# Fitting a nanobody to the loops of an oxidoreductase-like domain

A phenylalanine sits in a loop with two prolines on our target, an oxidoreductase-like domain-containing protein from Gammaproteobacteria. That loop, its flanking helices and a stretch near the C-terminus form the site.

Target sequence: MKPDTVTAMRGLITEVRNTMPFNLPAAALCAGPCRGCPKKLLEYLDQELEDWEQRLDNGEKPSLGDVSKFAKTCRRIHQALAANQLVEPL

Starting nanobody: DVQLVESGGGLVQPGGSLRLSCAASGFISSIGSMGWFRQAPGKEREFIGAILWSSGITWYAYSEKGRFTISRDNSKNTLYLQMNSLRPEDTAVYYCAASSLRSLNERNAKYWGQGTLVTVSS

All structures and binding effects here are predicted by computer, not measured. Numbering runs sequentially along each chain, without an antibody scheme.

Initially, the binder's CDR2 residues Ile57 and Trp59 rest on the target between Asn23 and Ala28, while CDR3 residues Leu101, Arg102 and Ser103 meet the C-terminal stretch. Each candidate modifies the incumbent, the best design so far.

## 1. L52I + S103A

This pair brings a predicted loss. The binder's Leu52 only grazes target Ala28 and Ala31, while Ser103 hydrogen-bonds to the target's Leu86 backbone. Alanine lacks the necessary hydroxyl, but with two replacements and no reliable pose, the cause is uncertain.

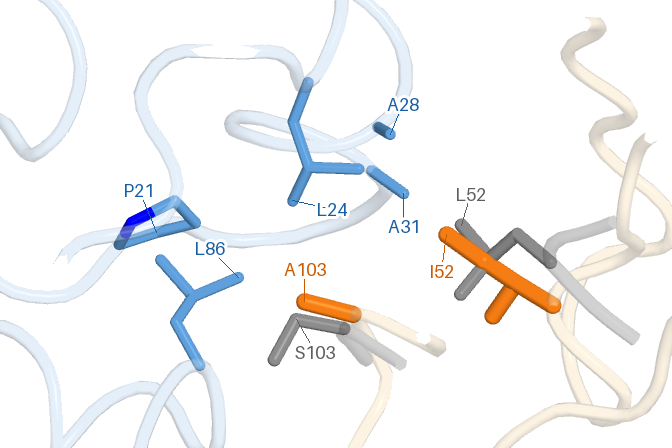
S103A and L52I near target Ala28 and Leu86, with old side chains gray, new ones orange and target residues blue. Here and below, any dashes link polar atoms that lie close in one sampled model; some don't hold up in repeat predictions, and the text doesn't count them.

## 2. R102N

R102N gives a predicted loss. The binder's arginine hydrogen-bonds to the backbone of target Ala28, Leu29, Pro33 and Asn84, linking two separate segments. Asparagine is probably too short to span them, though the candidate cannot be placed confidently.

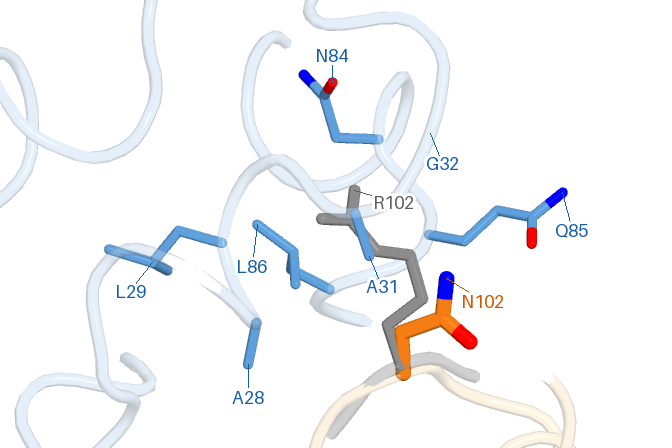
R102N beside target Ala28, Leu29, Asn84 and Gln85.

## 3. L101V

L101V yields a predicted gain and becomes the incumbent. Valine keeps leucine's contacts with target Gln85, Val87 and Glu88 and adds Leu86, whose backbone now also bonds to the backbone of binder Ser103. The shorter side chain may let the chains settle closer.

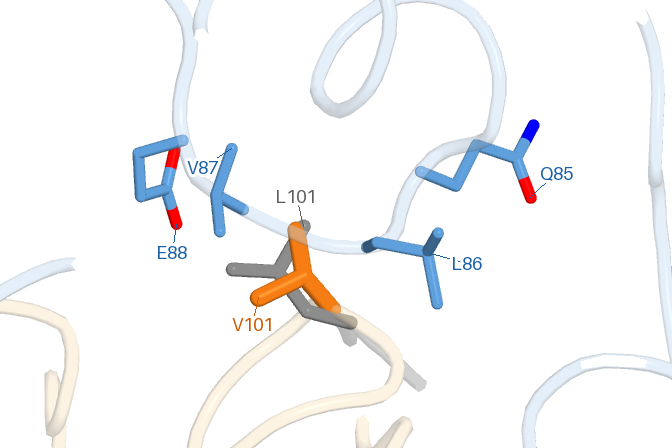
L101V against target Gln85 through Glu88.

## 4. S55F + V101S + R102S + R107N

Together these produce a large predicted loss. In the binder, Ser101 retains only target Val87, Ser102 drops the bonds to Ala28, Leu29, Pro33 and Asn84, and Asn107 forfeits a salt bridge to Glu15. New packing of binder Phe55 on target Ala31 apparently cannot compensate.

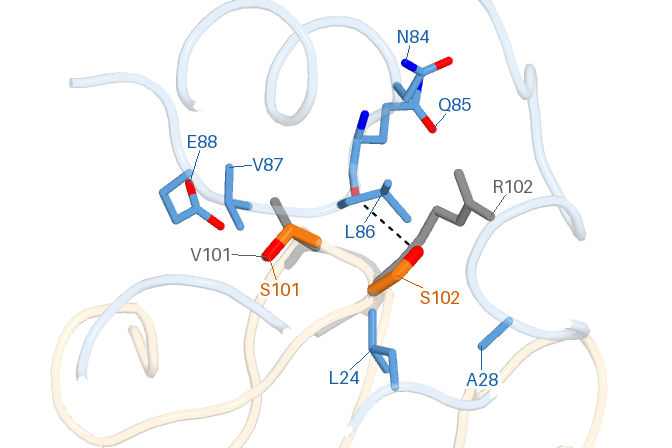
R102S and V101S with target Ala28 and Asn84 through Glu88.

## 5. S100R + R107Y

The result is a predicted gain, and both replacements carry forward. Binder position 107 trades its salt bridge with target Glu15 for a hydrogen bond to Asn18 and packing against Asn18 and Thr19. Position 100 loses its hydrogen bond to target Glu88. The contacts suggest a useful trade, though neither replacement is tested alone.

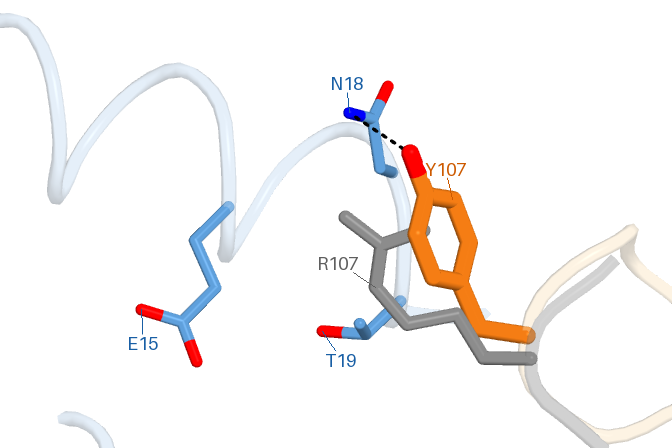
R107Y near target Glu15, Asn18 and Thr19.

## 6. S55P + I57V + R100K + V101I

A large predicted loss follows. The binder's Val57 preserves packing on target Ala27 and Ala28, and Pro55 meets Ala31. However, Ile101 loses target Gln85 and Leu86, Lys100 finds no lasting partner, and binder Ser103 and Asn105 each shed a contact. CDR3 may have shifted.

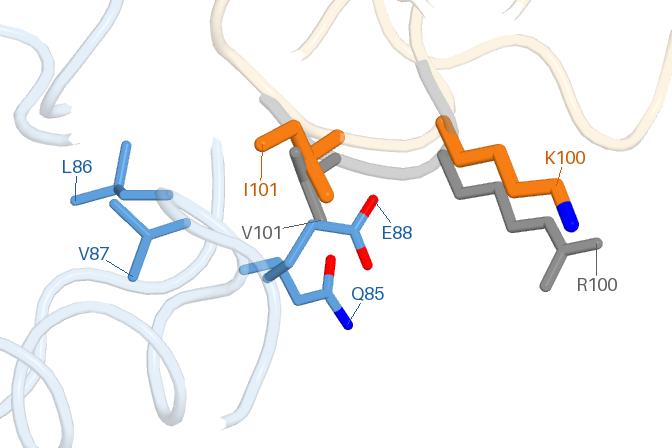
V101I and R100K alongside target Gln85 through Glu88.

## 7. T58F + R102M + N105Y + Y107L

This set also gives a large predicted loss. Binder Met102 still lies against target Gly32, Gln85 and Leu86 but cannot donate arginine's side-chain hydrogen bonds. Leu107 lets go of target Asn18 and Thr19, and Phe58 makes no steady contact, although Tyr105 adds packing on Thr19. The missing polar bonds plausibly contribute.

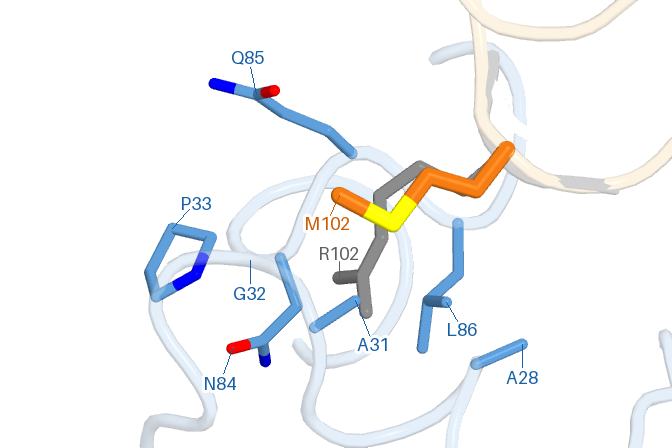
R102M among target Ala28, Gly32, Pro33 and Asn84.

## 8. S103Y

On its own, S103Y is a predicted loss. The ring covers target Met20, Pro21 and Leu24, and binder Arg100 gains a salt bridge to Glu88. In exchange, serine's side-chain bond to target Leu86 disappears, as do the contacts of binder Tyr62 with Asn23 and binder Asn105 with Thr19. Here those costs seem to dominate.

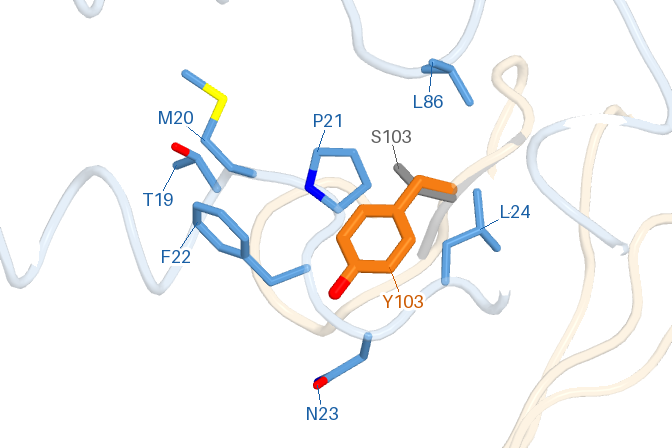
S103Y beside target Met20, Pro21, Leu24 and Leu86.

## 9. S33A + L52I + R100S + S103Y

These replacements deliver a predicted gain, and all enter the incumbent. Binder Tyr103 covers target Met20, Pro21 and Leu24 and now hydrogen-bonds to Asn23, while Ser100 recovers its bond to Glu88. Arg102 shifts from target Gly32 and Pro33 to Cys30 and Ala31. Ile52 keeps the contact with target Ala28, and Ala33 stays off the interface. Since S103Y alone was a loss, its companions evidently matter, but which ones is unresolved.

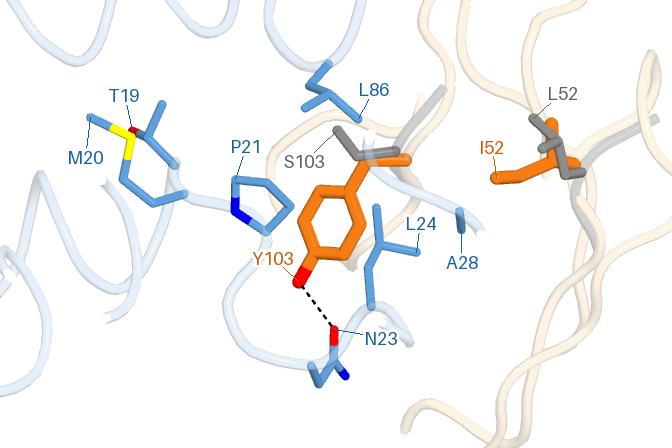
S103Y and L52I with target Pro21, Asn23, Leu24 and Ala28.

## 10. I57R + R102K + Y103F + Y107F

The predicted loss is large. Binder Lys102 keeps the charge but holds only target Gln85, suggesting that arginine's broad, multi-donor tip matters. Phe103 loses target Met20 and the Asn23 bond, and Ile52 leaves Ala28. Binder positions 57 and 107 keep their packing.

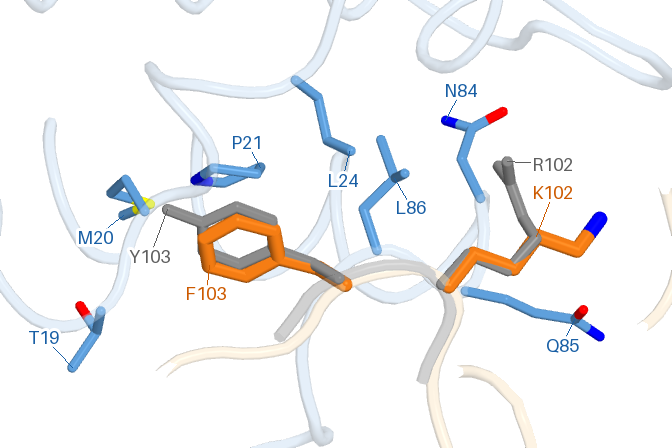
R102K and Y103F near target Pro21, Leu24 and Gln85.

## 11. Y103A + E106L

This pair leads to a large predicted loss. Alanine removes the binder's ring from target Met20, Pro21 and Leu24, along with its Asn23 bond. Binder Glu106 has no steady target contact to lose, and no dependable pose shows what leucine does there.

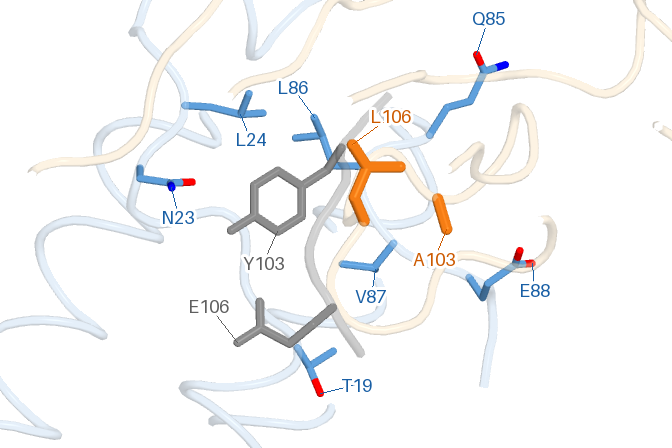
Y103A and E106L, laid onto the earlier design's pose, near target Asn23, Leu24 and Leu86.

## 12. Y103A

Alone, Y103A registers a predicted loss. Alanine reaches only target Leu24, while binder Tyr62 and Arg102 lose their packing on Asn23 and Cys30, respectively. The drop is milder than in candidate 11, implying that E106L adds harm there that the contacts do not explain.

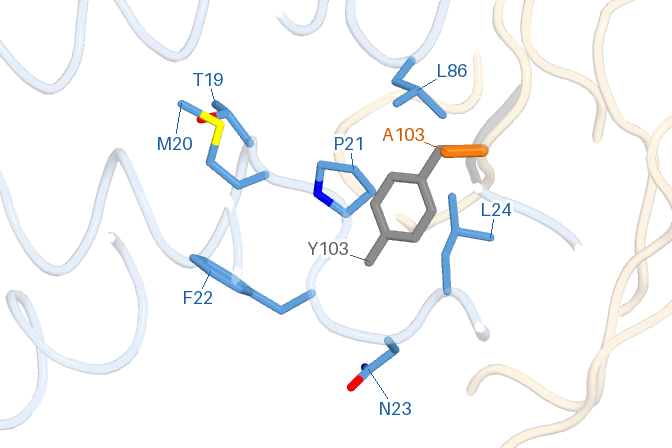
Y103A facing target Met20 through Leu24.

## 13. Y107F

Y107F leaves predicted binding essentially unchanged, so the incumbent keeps tyrosine. Either ring rests on target Asn18. Tyrosine's earlier hydrogen bond there is already absent in the incumbent, which may be why its hydroxyl is dispensable.

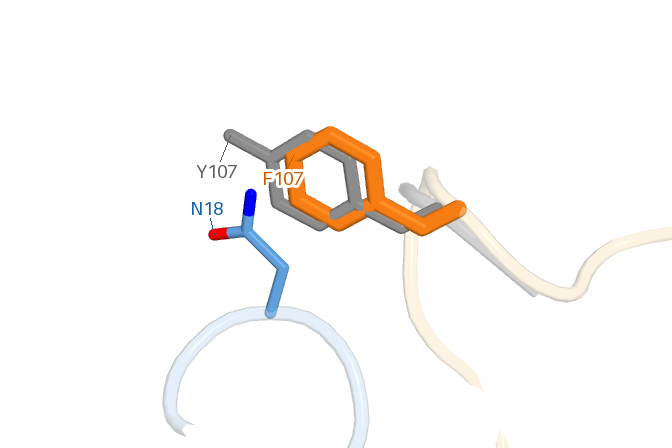
Y107F next to target Asn18.

## 14. Y103K + Y107T

A large predicted loss accompanies these replacements. Binder Lys103 finds backbone bonds to target Asn18 and Leu86 but abandons Asn23 and Leu24. Thr107 loses target Asn18, and Arg102 loses Leu29, Cys30 and Ala31. The new contacts appear to be poor substitutes.

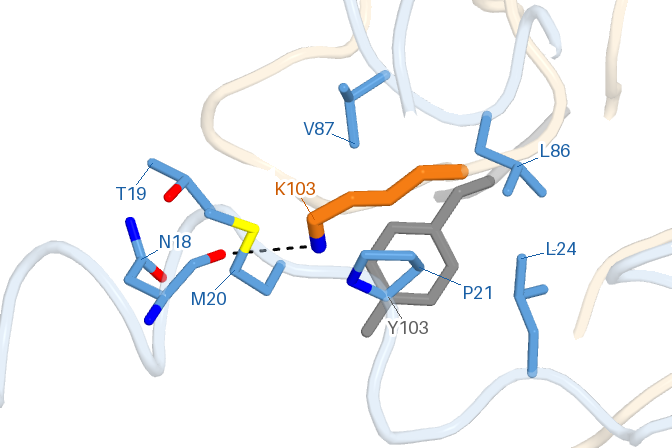
Y103K among target Asn18, Pro21, Leu86 and Val87.

## 15. Y103K

Y103K by itself causes a large predicted loss, so lysine is damaging even with binder Tyr107 intact. No trustworthy pose emerges, but a flexible, charged side chain probably suits the target's nonpolar Met20, Pro21 and Leu24 less well than tyrosine does.

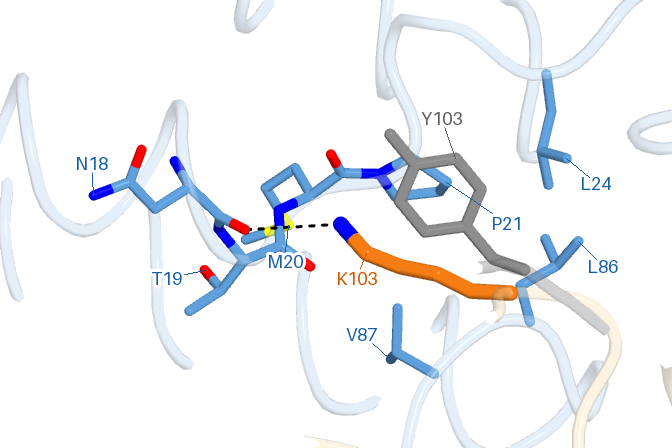
Y103K near target Met20, Pro21 and Leu24.

## 16. V101L + Y103S + L104V + Y107R

The combination amounts to a large predicted loss. Three binder positions revert to their starting residues, removing the rings on target Pro21 and Asn18 and the valine beside Leu86. Binder Leu104 has no regular target partner. Without a credible pose, the effects cannot be separated.

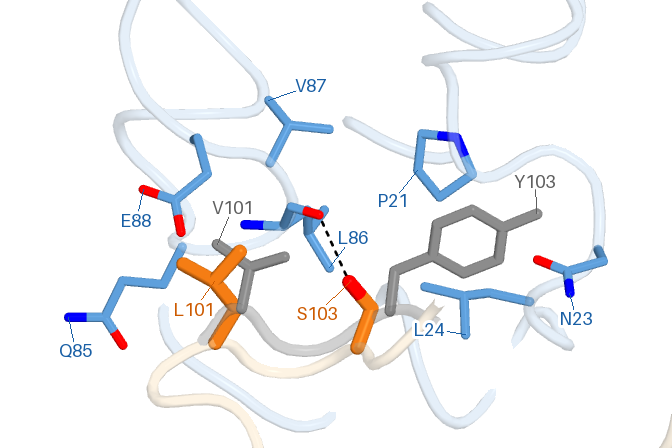
Y103S and V101L with target Pro21, Leu24 and Gln85 through Glu88.

## 17. Y103L

With Y103L comes a large predicted loss. Leucine touches target Pro21 and gains a backbone bond to Leu86, but loses Met20, Asn23 and Leu24. Binder Arg102 also slips off target Cys30 and Ala31. Hydrophobic bulk seems insufficient, since even alanine fares better.

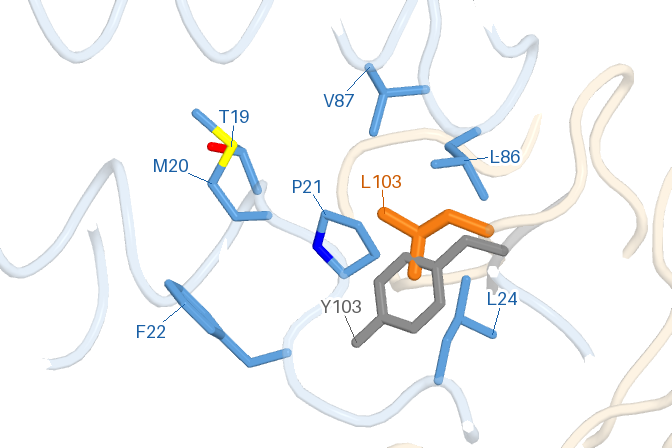
Y103L beside target Met20, Pro21, Leu24 and Leu86.

## 18. Y103R + N105D

This candidate shows a large predicted loss. Charges replace both the binder's ring on the target's Pro21 loop and its asparagine bonded to the target's Asn18 backbone. Both could be unfavorable, but the pose is too uncertain to say.

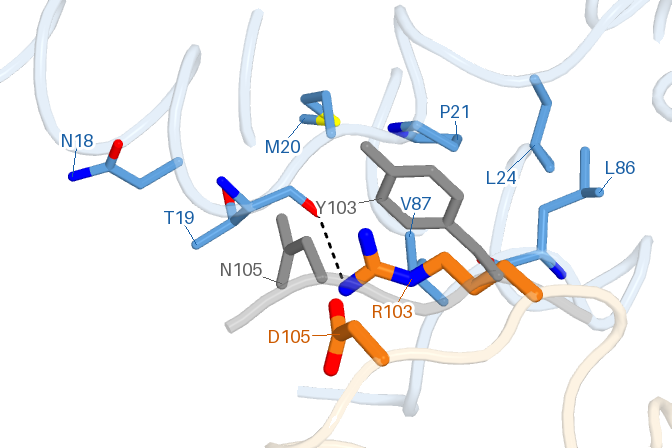
Y103R and N105D near target Asn18, Met20 and Pro21.

## What the target wants

The best design is candidate 9, a large predicted gain over the start, with a confidently modelled interface. It carries S33A + L52I + L101V + S103Y + R107Y.

Final sequence: DVQLVESGGGLVQPGGSLRLSCAASGFISSIGAMGWFRQAPGKEREFIGAIIWSSGITWYAYSEKGRFTISRDNSKNTLYLQMNSLRPEDTAVYYCAASSVRYLNEYNAKYWGQGTLVTVSS

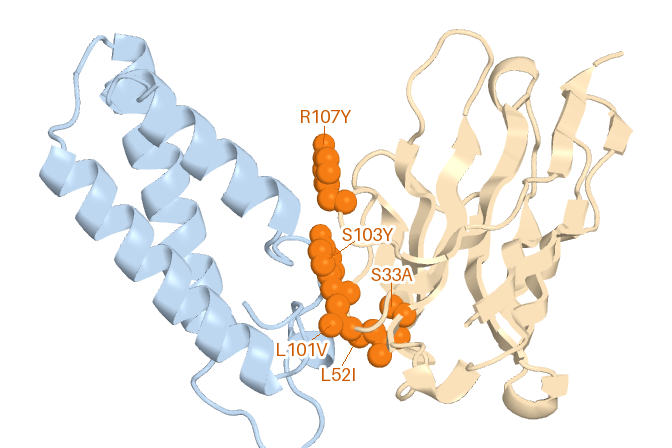
The final complex, with the target pale blue, the binder pale orange and side chains that differ from the start as orange spheres.

The predictions favor a CDR3 that ties the target's segments together. Binder position 102 prefers arginine, which bonds to the backbone of target Ala28, Leu29 and Asn84. Position 101 prefers compact valine against target Gln85 through Glu88. In the final background, position 103 prefers tyrosine, whose ring covers target Met20, Pro21 and Leu24 and which also bonds to Asn23.

Around this core, binder position 107 accepts tyrosine or phenylalanine against target Asn18, and the small polar Ser100 and Asn105 add hydrogen bonds. The binder's Ile52, Ile57, Trp59 and Tyr62 supply packing between target Asn23 and Ala28, though none is varied alone.

The predictions argue against alanine, leucine or lysine at 103, and against replacing Arg102: every candidate doing so loses, although only asparagine is tested singly. They also favor judging replacements in context, since the same Tyr103 that loses in one background is hard to replace in another.